# Designing a minibinder for an Ancylobacter phage tail assembly protein

The target is a phage tail assembly protein from Ancylobacter, possibly just one domain of it.

Target: MSDPVTVELSRPLEHDGKTYSQFTFREPVTGDYAASDLVNGEFNKTLAVLALMAGSSLPVFQKIPMRDFKKISAATQGFLSDLASEI

Starting binder: SSRETMIRIVILQLAINLQLQGGGAAREAARLLERIVRRHPEEADPVDEALEIARPARRQLEEEEEEEEQ

The two are predicted to dock like this:
Amino acid sequence: MSDPVTVELSRPLEHDGKTYSQFTFREPVTGDYAASDLVNGEFNKTLAVLALMAGSSLPVFQKIPMRDFKKISAATQGFLSDLASEI
Amino acid sequence: SSRETMIRIVILQLAINLQLQGGGAAREAARLLERIVRRHPEEADPVDEALEIARPARRQLEEEEEEEEQ
């Protein structure tokens, strides 16, 4: 089991009265991918999986600036390497 | 199935990294995508589609970086 990874945002993100400065991503599980089937749009499905790994929500992740999304994508690529080796 | 859904989302996530990252991270994403297609030739079209979906993310990042330079 891979250790969780933490990504700090370049600027605080505010959503629904809450402020986020970082996200910690656990290893994804099959349920994360299954839940994404309810989401419209392929890019939104990707955001939904990441949001679940972070214990957050799609609306929050839809507000993440691309510069921070780039950091998140890089930090979580290790989880994809593990999954891809099993595919 | 949820396995097929996982594969397609993993493909898109790798395609996004190929577009957004540089250096080793981009090369690793490319290697993983090539491996997936080699093992599962039926995923070649899904990989091409994922690369098309990921292209706007690169453009949006470039726009943000340009705004920060002002």
């Amino acid at each position: 089991m891979s250790d969780p990874v933490t990504v700090e945002l370049s600027r605080p993100l505010e959503h629904d009265g809450k402020t986020y400065s970082q996200f910690t991503f656990r290893e994804p599980v099959t349920g994360d991918y299954a839940a994404s089937d309810l989401v419209n749009g392929e890019f939104n499905k990707t955001l939904a999986v990441l949001a679940l790994m972070a214990g957050s929500s799609l609306p929050v992740f839809q507000k993440i600036p691309m510069r921070d999304f780039k950091k998140i994508s890089a930090a979580t690529q290790g989880f994809l390497s593990d999954l891809a080796s099993e595919i | 199935s949820s396995r097929e859904t996982m594969i397609r989302i993993v493909i898109l996530q790798l395609a996004i990294n190929l577009q957004l990252q540089g250096g080793g991270a981009a090369r690793e994403a490319a290697r993983l995508l090539e491996r997936i297609v080699r093992r599962h030739p039926e995923e070649a079209d899904p990989v091409d589609e994922a690369l098309e979906i990921a292209r706007p993310a690169r453009r949006q990042l470039e726009e943000e970086e340009e705004e920060e330079e002002q």

Every structure and outcome here is a computed prediction that has not been checked by experiment.

## Candidate 1: Q21R/E68N

Problem: The binder's loop residue Gln21 hydrogen-bonds to the target's Lys70 backbone and touches Ala74, while Glu68 in helix 3 salt-bridges to target Arg67. Does Q21R/E68N compromise binding relative to the starting design, our first incumbent?

Solution: Yes, predicted binding suffers badly. Arg21 finds no lasting partner, and neutral Asn68 touches Arg67 without the salt bridge. Either loss could be responsible.

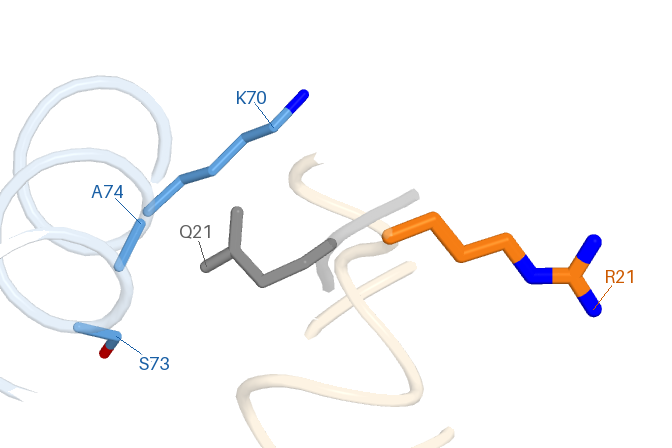
Q21R beside target Lys70, Ser73 and Ala74, with the old side chain gray, the new one orange and target residues blue. Each close-up shows one of several predicted models, with close polar atoms joined by dashes; the text goes by what most predictions agree on, which may be fewer bonds.

## Candidate 2: I9V/L12M

Problem: In binder helix 1, Ile9 rests against target Tyr33, Lys45 and Val49, and Leu12 against Glu42. Can I9V/L12M be regarded as beneficial?

Solution: No, it is predicted to be inconsequential. Val9 loses Lys45, while Met12 adds target Phe43. Both stay hydrophobic, which probably preserves enough packing.

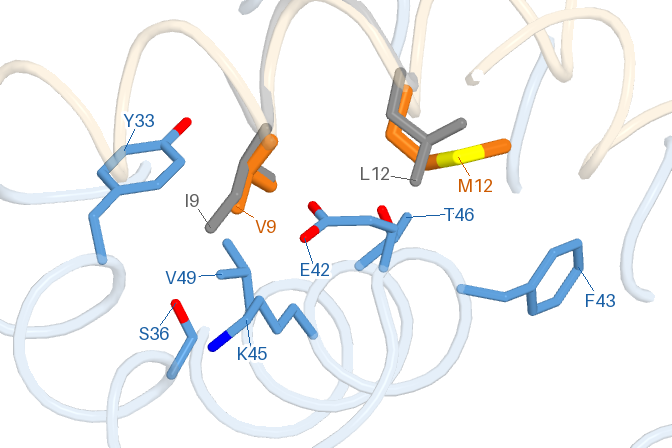
I9V/L12M with target Tyr33, Glu42, Phe43, Lys45 and Val49.

## Candidate 3: Q21H/I53V

Problem: Binder Gln21 bonds to the target's Lys70 backbone, and Ile53 in helix 3 touches target Glu42. How does Q21H/I53V affect affinity?

Solution: Predicted affinity decreases. His21 keeps the backbone bond and adds one to target Ser73, but the shorter Val53 loses contact. That gap may be the cost, though histidine could also fit less well than its bonds suggest.

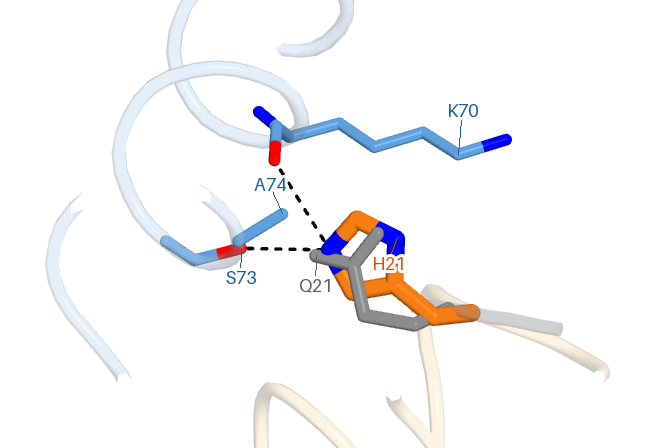
Q21H with target Lys70, Ser73 and Ala74.

## Candidate 4: V10I/A25I

Problem: Binder Val10 touches target Tyr33 and Ile87, and the backbone of Ala25, in helix 2, bonds to target Gln77. Forgive the basic question, but what does V10I/A25I do to affinity?

Solution: The prediction leaves it about where it was. Ile10 trades Ile87 for Leu83, and Ile25 adds target Ala74. The bond to Gln77 survives, presumably because it uses the binder's backbone.

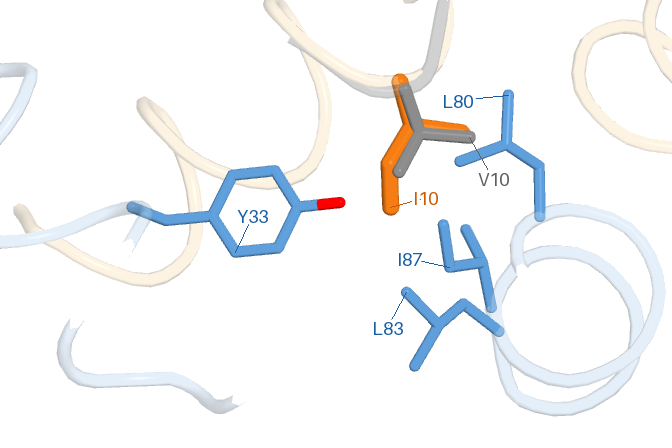
V10I with target Tyr33, Leu80, Leu83 and Ile87.

## Candidate 5: A25T/R39W

Problem: In binder helix 2, Ala25 bonds to target Gln77 and Arg39 to the Ser85 backbone. Is A25T/R39W a stronger binder?

Solution: No, it is expected to bind about as well. Thr25 keeps the bond and reaches target Ala74, while Trp39 makes no stable contact. Arg39's bond appears dispensable, unless the threonine compensates.

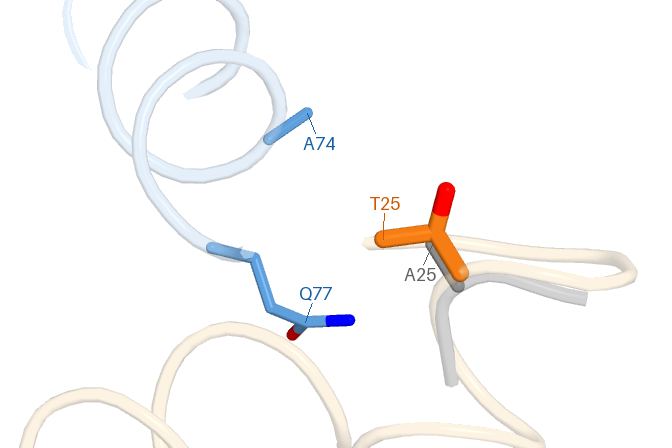
A25T with target Ala74 and Gln77.

## Candidate 6: I53F/E64K

Problem: Binder Ile53 touches target Glu42. Glu64, in helix 3, lies against target Pro65 and Met66 and bonds to the backbone of Met66 and Arg67. Does I53F/E64K compromise binding?

Solution: Yes, severely, in the model. Phe53 shifts to target Phe43, and Lys64 disengages. Glutamate probably caps the start of a target helix by accepting hydrogen bonds from exposed backbone NH groups, which lysine cannot do. The phenylalanine may share the blame.

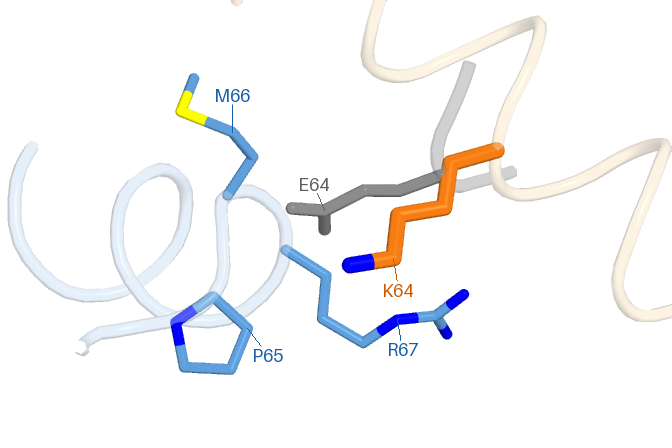
E64K with target Pro65, Met66 and Arg67.

## Candidate 7: Q13A/E64P

Problem: Binder Gln13, in helix 1, touches target Thr46 and Leu80, and Glu64 holds the backbone of target Met66 and Arg67. Is Q13A/E64P beneficial?

Solution: No, it is predicted to be highly detrimental. Ala13 retains only Leu80, and Pro64 lets go of the target. Proline offers no side-chain hydrogen bonds and may distort helix 3, while alanine probably leaves a hollow.

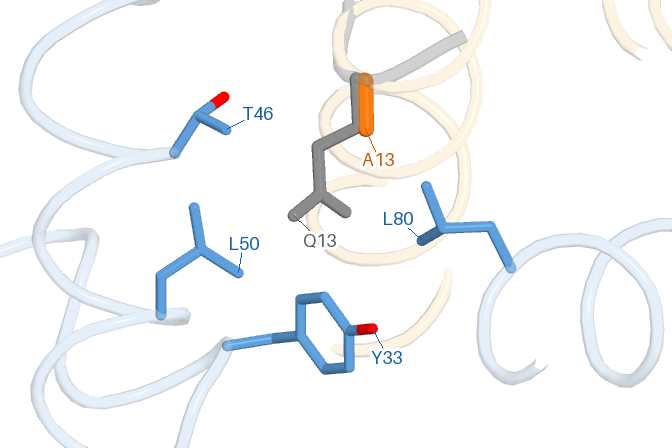
Q13A with target Tyr33, Thr46, Leu50 and Leu80.

## Candidate 8: T5R/Q60A

Problem: Binder Thr5, early in helix 1, hydrogen-bonds to target Asp37, and Gln60 in helix 3 touches target Met66. What effect does T5R/Q60A have on affinity?

Solution: Predicted affinity increases, and this becomes the incumbent. Arg5 forms a salt bridge with Asp37, and Ala60 still touches Met66. Charge pairing is a plausible reason, though helix-friendly alanine may also help.

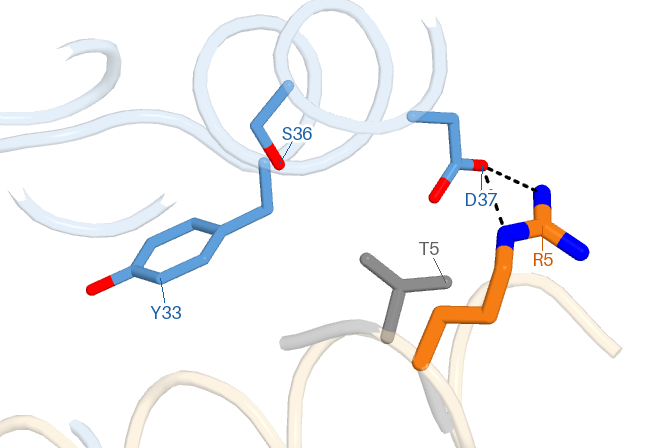
T5R with target Tyr33, Ser36 and Asp37.

## Candidate 9: Q13R/Q21R

Problem: In the incumbent, Gln13 bonds to target Tyr33 and touches Thr46 and Leu80, while Gln21 bonds to the target's Lys70 backbone. What does Q13R/Q21R do to affinity?

Solution: It sharply reduces predicted affinity. Arg13 reaches target Leu50 and bonds to Thr76 and the Ser73 backbone, but Arg21 only grazes Lys70. Burying a charge among leucines is probably costly, and Q21R has now appeared in two steep declines.

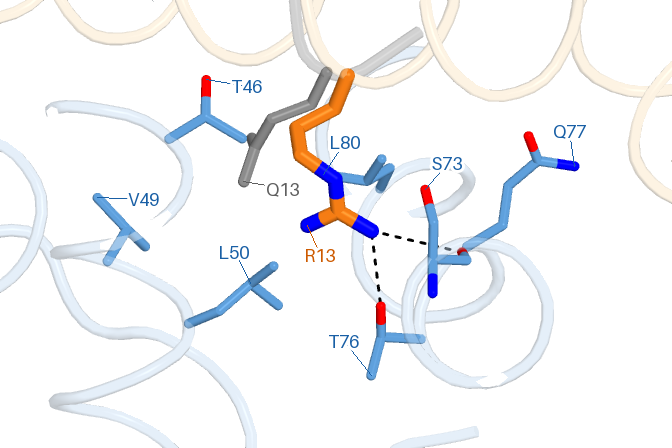
Q13R with target Thr46, Leu50, Ser73, Thr76 and Leu80.

## Candidate 10: E64Q/E68R

Problem: Binder Glu64 bonds to the backbone of target Met66 and Arg67, and Glu68 pairs with Arg67's charge. Is E64Q/E68R a stronger binder?

Solution: No, it is predicted to be weaker. Gln64 keeps the backbone bond to Arg67 but loses the one to Met66, and Arg68 brings positive charge close to Arg67. This patch seems to prefer acidic partners.

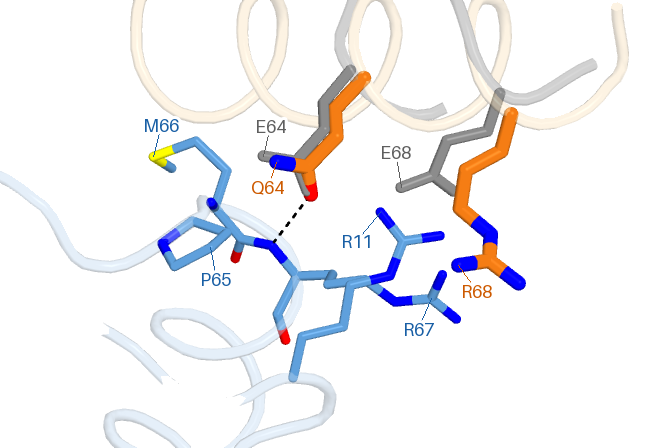
E64Q/E68R with target Pro65, Met66 and Arg67.

## Candidate 11: I9L/L12S

Problem: Binder Ile9 touches target Tyr33 and Lys45, and Leu12 covers target Glu42 and Thr46. Does I9L/L12S compromise binding?

Solution: Yes, modelled binding weakens. Leu9 keeps the same partners, but Ser12 hardly reaches its own. With methionine tolerated earlier, position 12 probably needs nonpolar bulk.

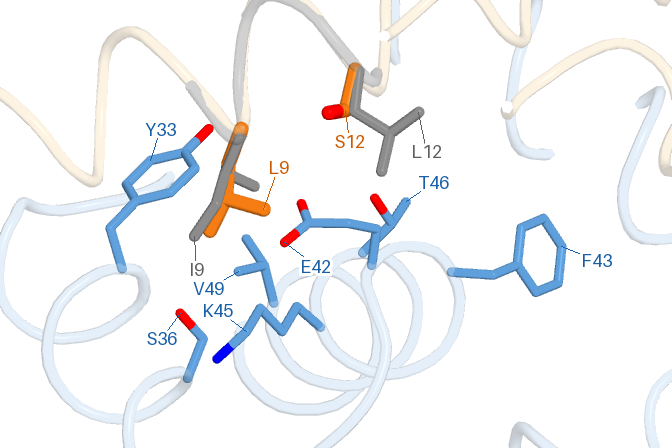
I9L/L12S with target Tyr33, Glu42, Lys45 and Thr46.

## Candidate 12: A25I/A57L

Problem: The binder's Ala25 backbone bonds to target Gln77, and Ala57 in helix 3 touches target Phe43. Can A25I/A57L be considered beneficial?

Solution: Yes, the model favors it, and it becomes the incumbent. Ile25 keeps the backbone bond, while Leu57 spans target Phe43 and Met66. Filling that hydrophobic patch is the likelier explanation, since A25I brought no gain alongside V10I, although neither swap is tested alone.

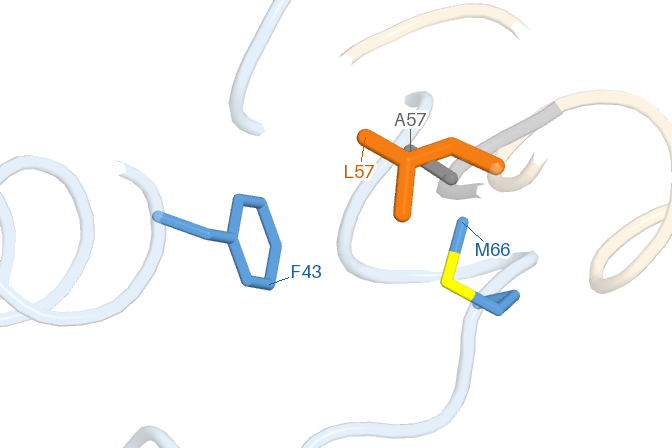
A57L with target Phe43 and Met66.

## Candidate 13: I9V/V10R

Problem: Binder Ile9 now contacts target Tyr33 and Val49, and Val10 contacts target Leu83. How does I9V/V10R affect affinity?

Solution: Predicted affinity falls steeply, and the model cannot place the binder reliably, so new contacts are unknown. I9V was tolerated before, which casts suspicion on Arg10, a long, charged side chain at a hydrophobic site.

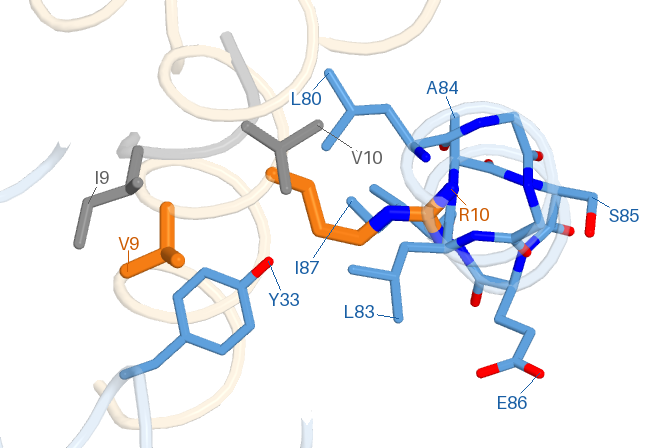
I9V/V10R, overlaid on the incumbent's pose, with target Tyr33, Leu80, Leu83 and Ile87.

## Candidate 14: I7A/L61Y

Problem: Binder Ile7, in helix 1, touches target Ile87, and Leu61 in helix 3 sits against target Met66, Arg67 and Lys70. What does I7A/L61Y do to affinity?

Solution: It reduces it, according to the model. Ala7 and Tyr61 keep the same partners, so their contacts do not explain the drop. Elsewhere, binder Met6 loses target Ile87 and Arg35 loses its bond to Ser85, perhaps reflecting a looser hold on the target's C-terminus.

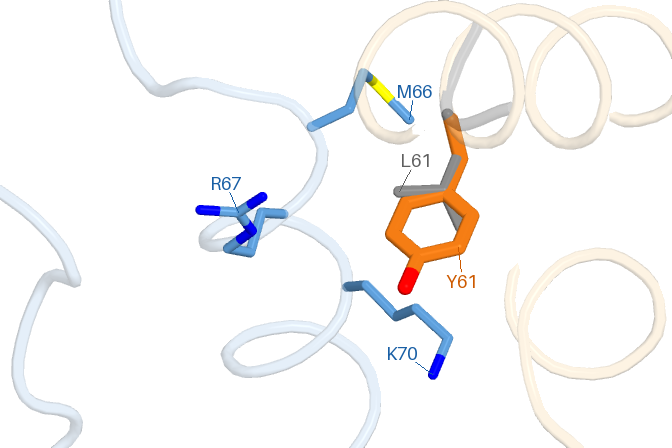
L61Y with target Met66, Arg67 and Lys70.

## Candidate 15: R5T/L57A

Problem: Binder Arg5 salt-bridges to target Asp37, and Leu57 spans target Phe43 and Met66. Is R5T/L57A a stronger binder?

Solution: No, predicted binding is weaker. Thr5 returns to a hydrogen bond with Asp37, and Ala57 only brushes its neighbors. This suggests that at least one of Arg5 and Leu57 matters, without saying which.

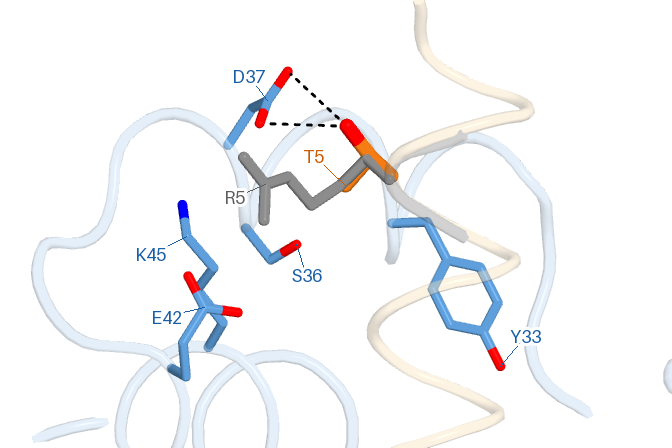
R5T with target Tyr33, Ser36 and Asp37.

## Candidate 16: V10T/Q13L

Problem: Binder Val10 touches target Leu83, and Gln13 touches target Thr46 and Leu80. Does V10T/Q13L compromise binding?

Solution: No, it roughly matches the incumbent in the prediction. Thr10 shifts to target Ile87, and Leu13 keeps Leu80 but loses Thr46. Both positions seem to accept uncharged replacements of similar size.

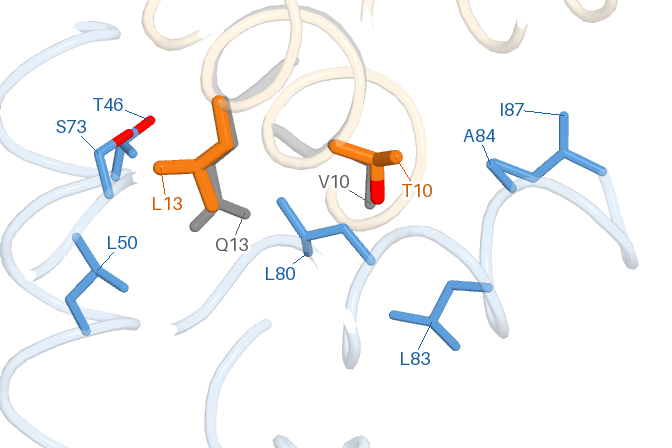
V10T/Q13L with target Thr46, Leu80, Leu83 and Ile87.

## Candidate 17: Q21N/E65L

Problem: Binder Gln21 bonds to the target's Lys70 backbone and touches Lys70 and Ala74, while binder Glu65 in helix 3 has no regular partner. Is Q21N/E65L beneficial?

Solution: No, it is expected to make little difference. Asn21 loses Ala74 but bonds to both the backbone and side chain of Lys70, and Leu65 meets target Arg67. The shorter amide apparently does glutamine's job.

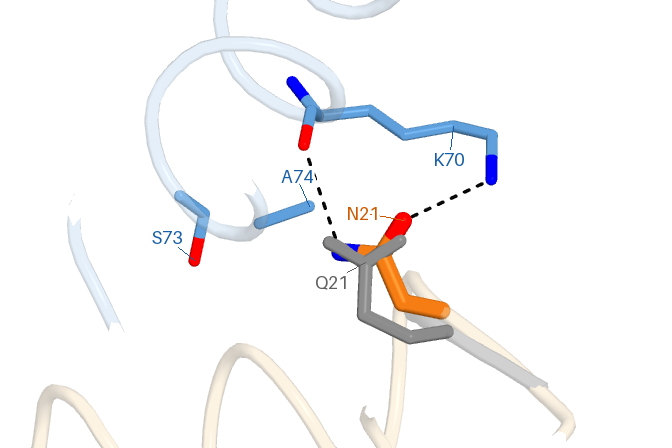
Q21N with target Lys70, Ser73 and Ala74.

## Candidate 18: S2T/Q21N

Problem: Binder Ser2, at the start of helix 1, makes no lasting contact, and Gln21 meets target Lys70 and Ala74. What effect does S2T/Q21N have on affinity?

Solution: There is no discernible effect on predicted affinity. Thr2 touches target Ala34, and Asn21 again holds the Lys70 backbone. This supports asparagine as a stand-in, while the added edge contact seems to be worth little.

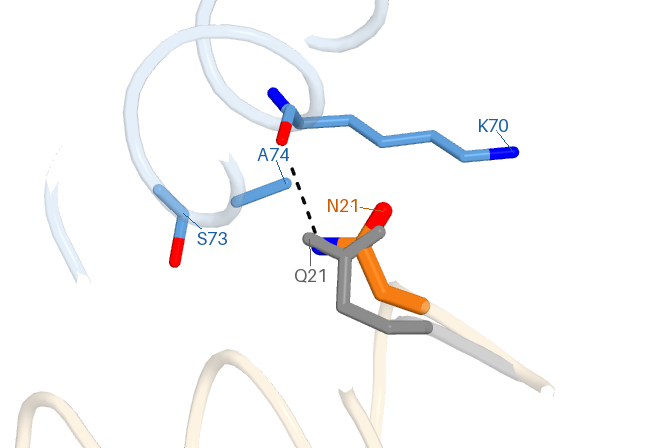
Q21N with target Lys70, Ser73 and Ala74.

## Candidate 19: R5Y/A29G

Problem: Binder Arg5 pairs with target Asp37, and Ala29 in helix 2 just skims target Gln77. What does R5Y/A29G do to affinity?

Solution: It leaves predicted affinity essentially alone. Tyr5 lies against target Tyr33, Asp37 and Lys45, bonding to Ser36 and the backbone of Ser36 and Asp37. Gly29 remains marginal. Broader packing and hydrogen bonds apparently substitute for the salt bridge.

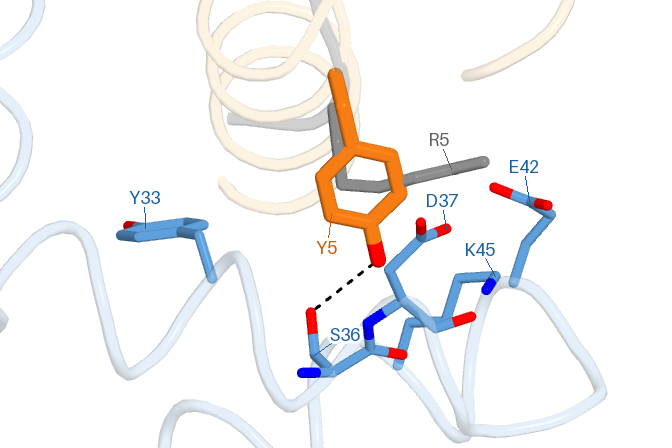
R5Y with target Tyr33, Ser36, Asp37 and Lys45.

## What this target wants from a binder

The best design is candidate 12, carrying T5R/A25I/A57L/Q60A. It has a confidently modelled interface and is predicted to bind better than the start.

Final binder: SSRERMIRIVILQLAINLQLQGGGIAREAARLLERIVRRHPEEADPVDEALEIARPLRRALEEEEEEEEQ

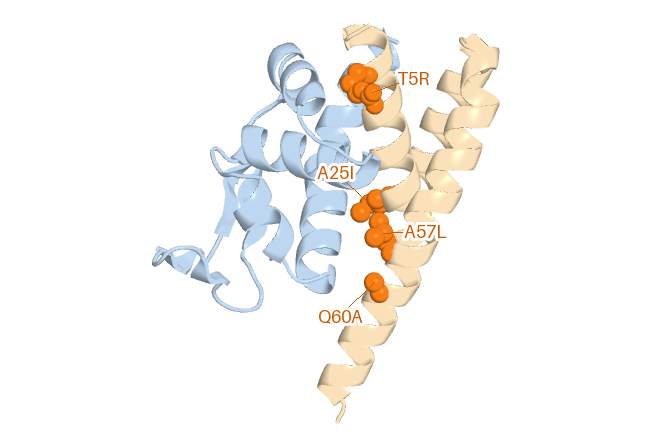
The final complex, with the target pale blue, the binder pale orange and side chains that differ from the start as orange spheres.

The swaps came in pairs, so single-position preferences are inferences. Along binder helix 1, the predictions favor a long side chain at 5, either arginine or tyrosine, near target Asp37. They favor hydrophobic residues at 9 and 12, a compact uncharged one at 10, and glutamine or leucine at 13, against the target surface around Tyr33, Glu42, Thr46, Leu80 and Leu83. Binder Ile16, Asn17 and Leu20 continue the interface toward target Phe69, Ser73 and Gln77, but were never varied.

At binder position 21, the predictions favor glutamine or asparagine to hold the target's Lys70 backbone. Position 25 bonds through its own backbone and accepts several side chains. In helix 3, they favor leucine at 57 against target Phe43 and Met66, and glutamates at 64 and 68 for the backbone and positive charge around target Arg67.

The modelled results argue against arginine at binder positions 10, 13 and 21, against shrinking 12 to serine, and against replacing either of those glutamates, especially with a positive residue. Ile7, Ile53 and Leu61 are also safer kept, since every candidate that changed them lost predicted affinity.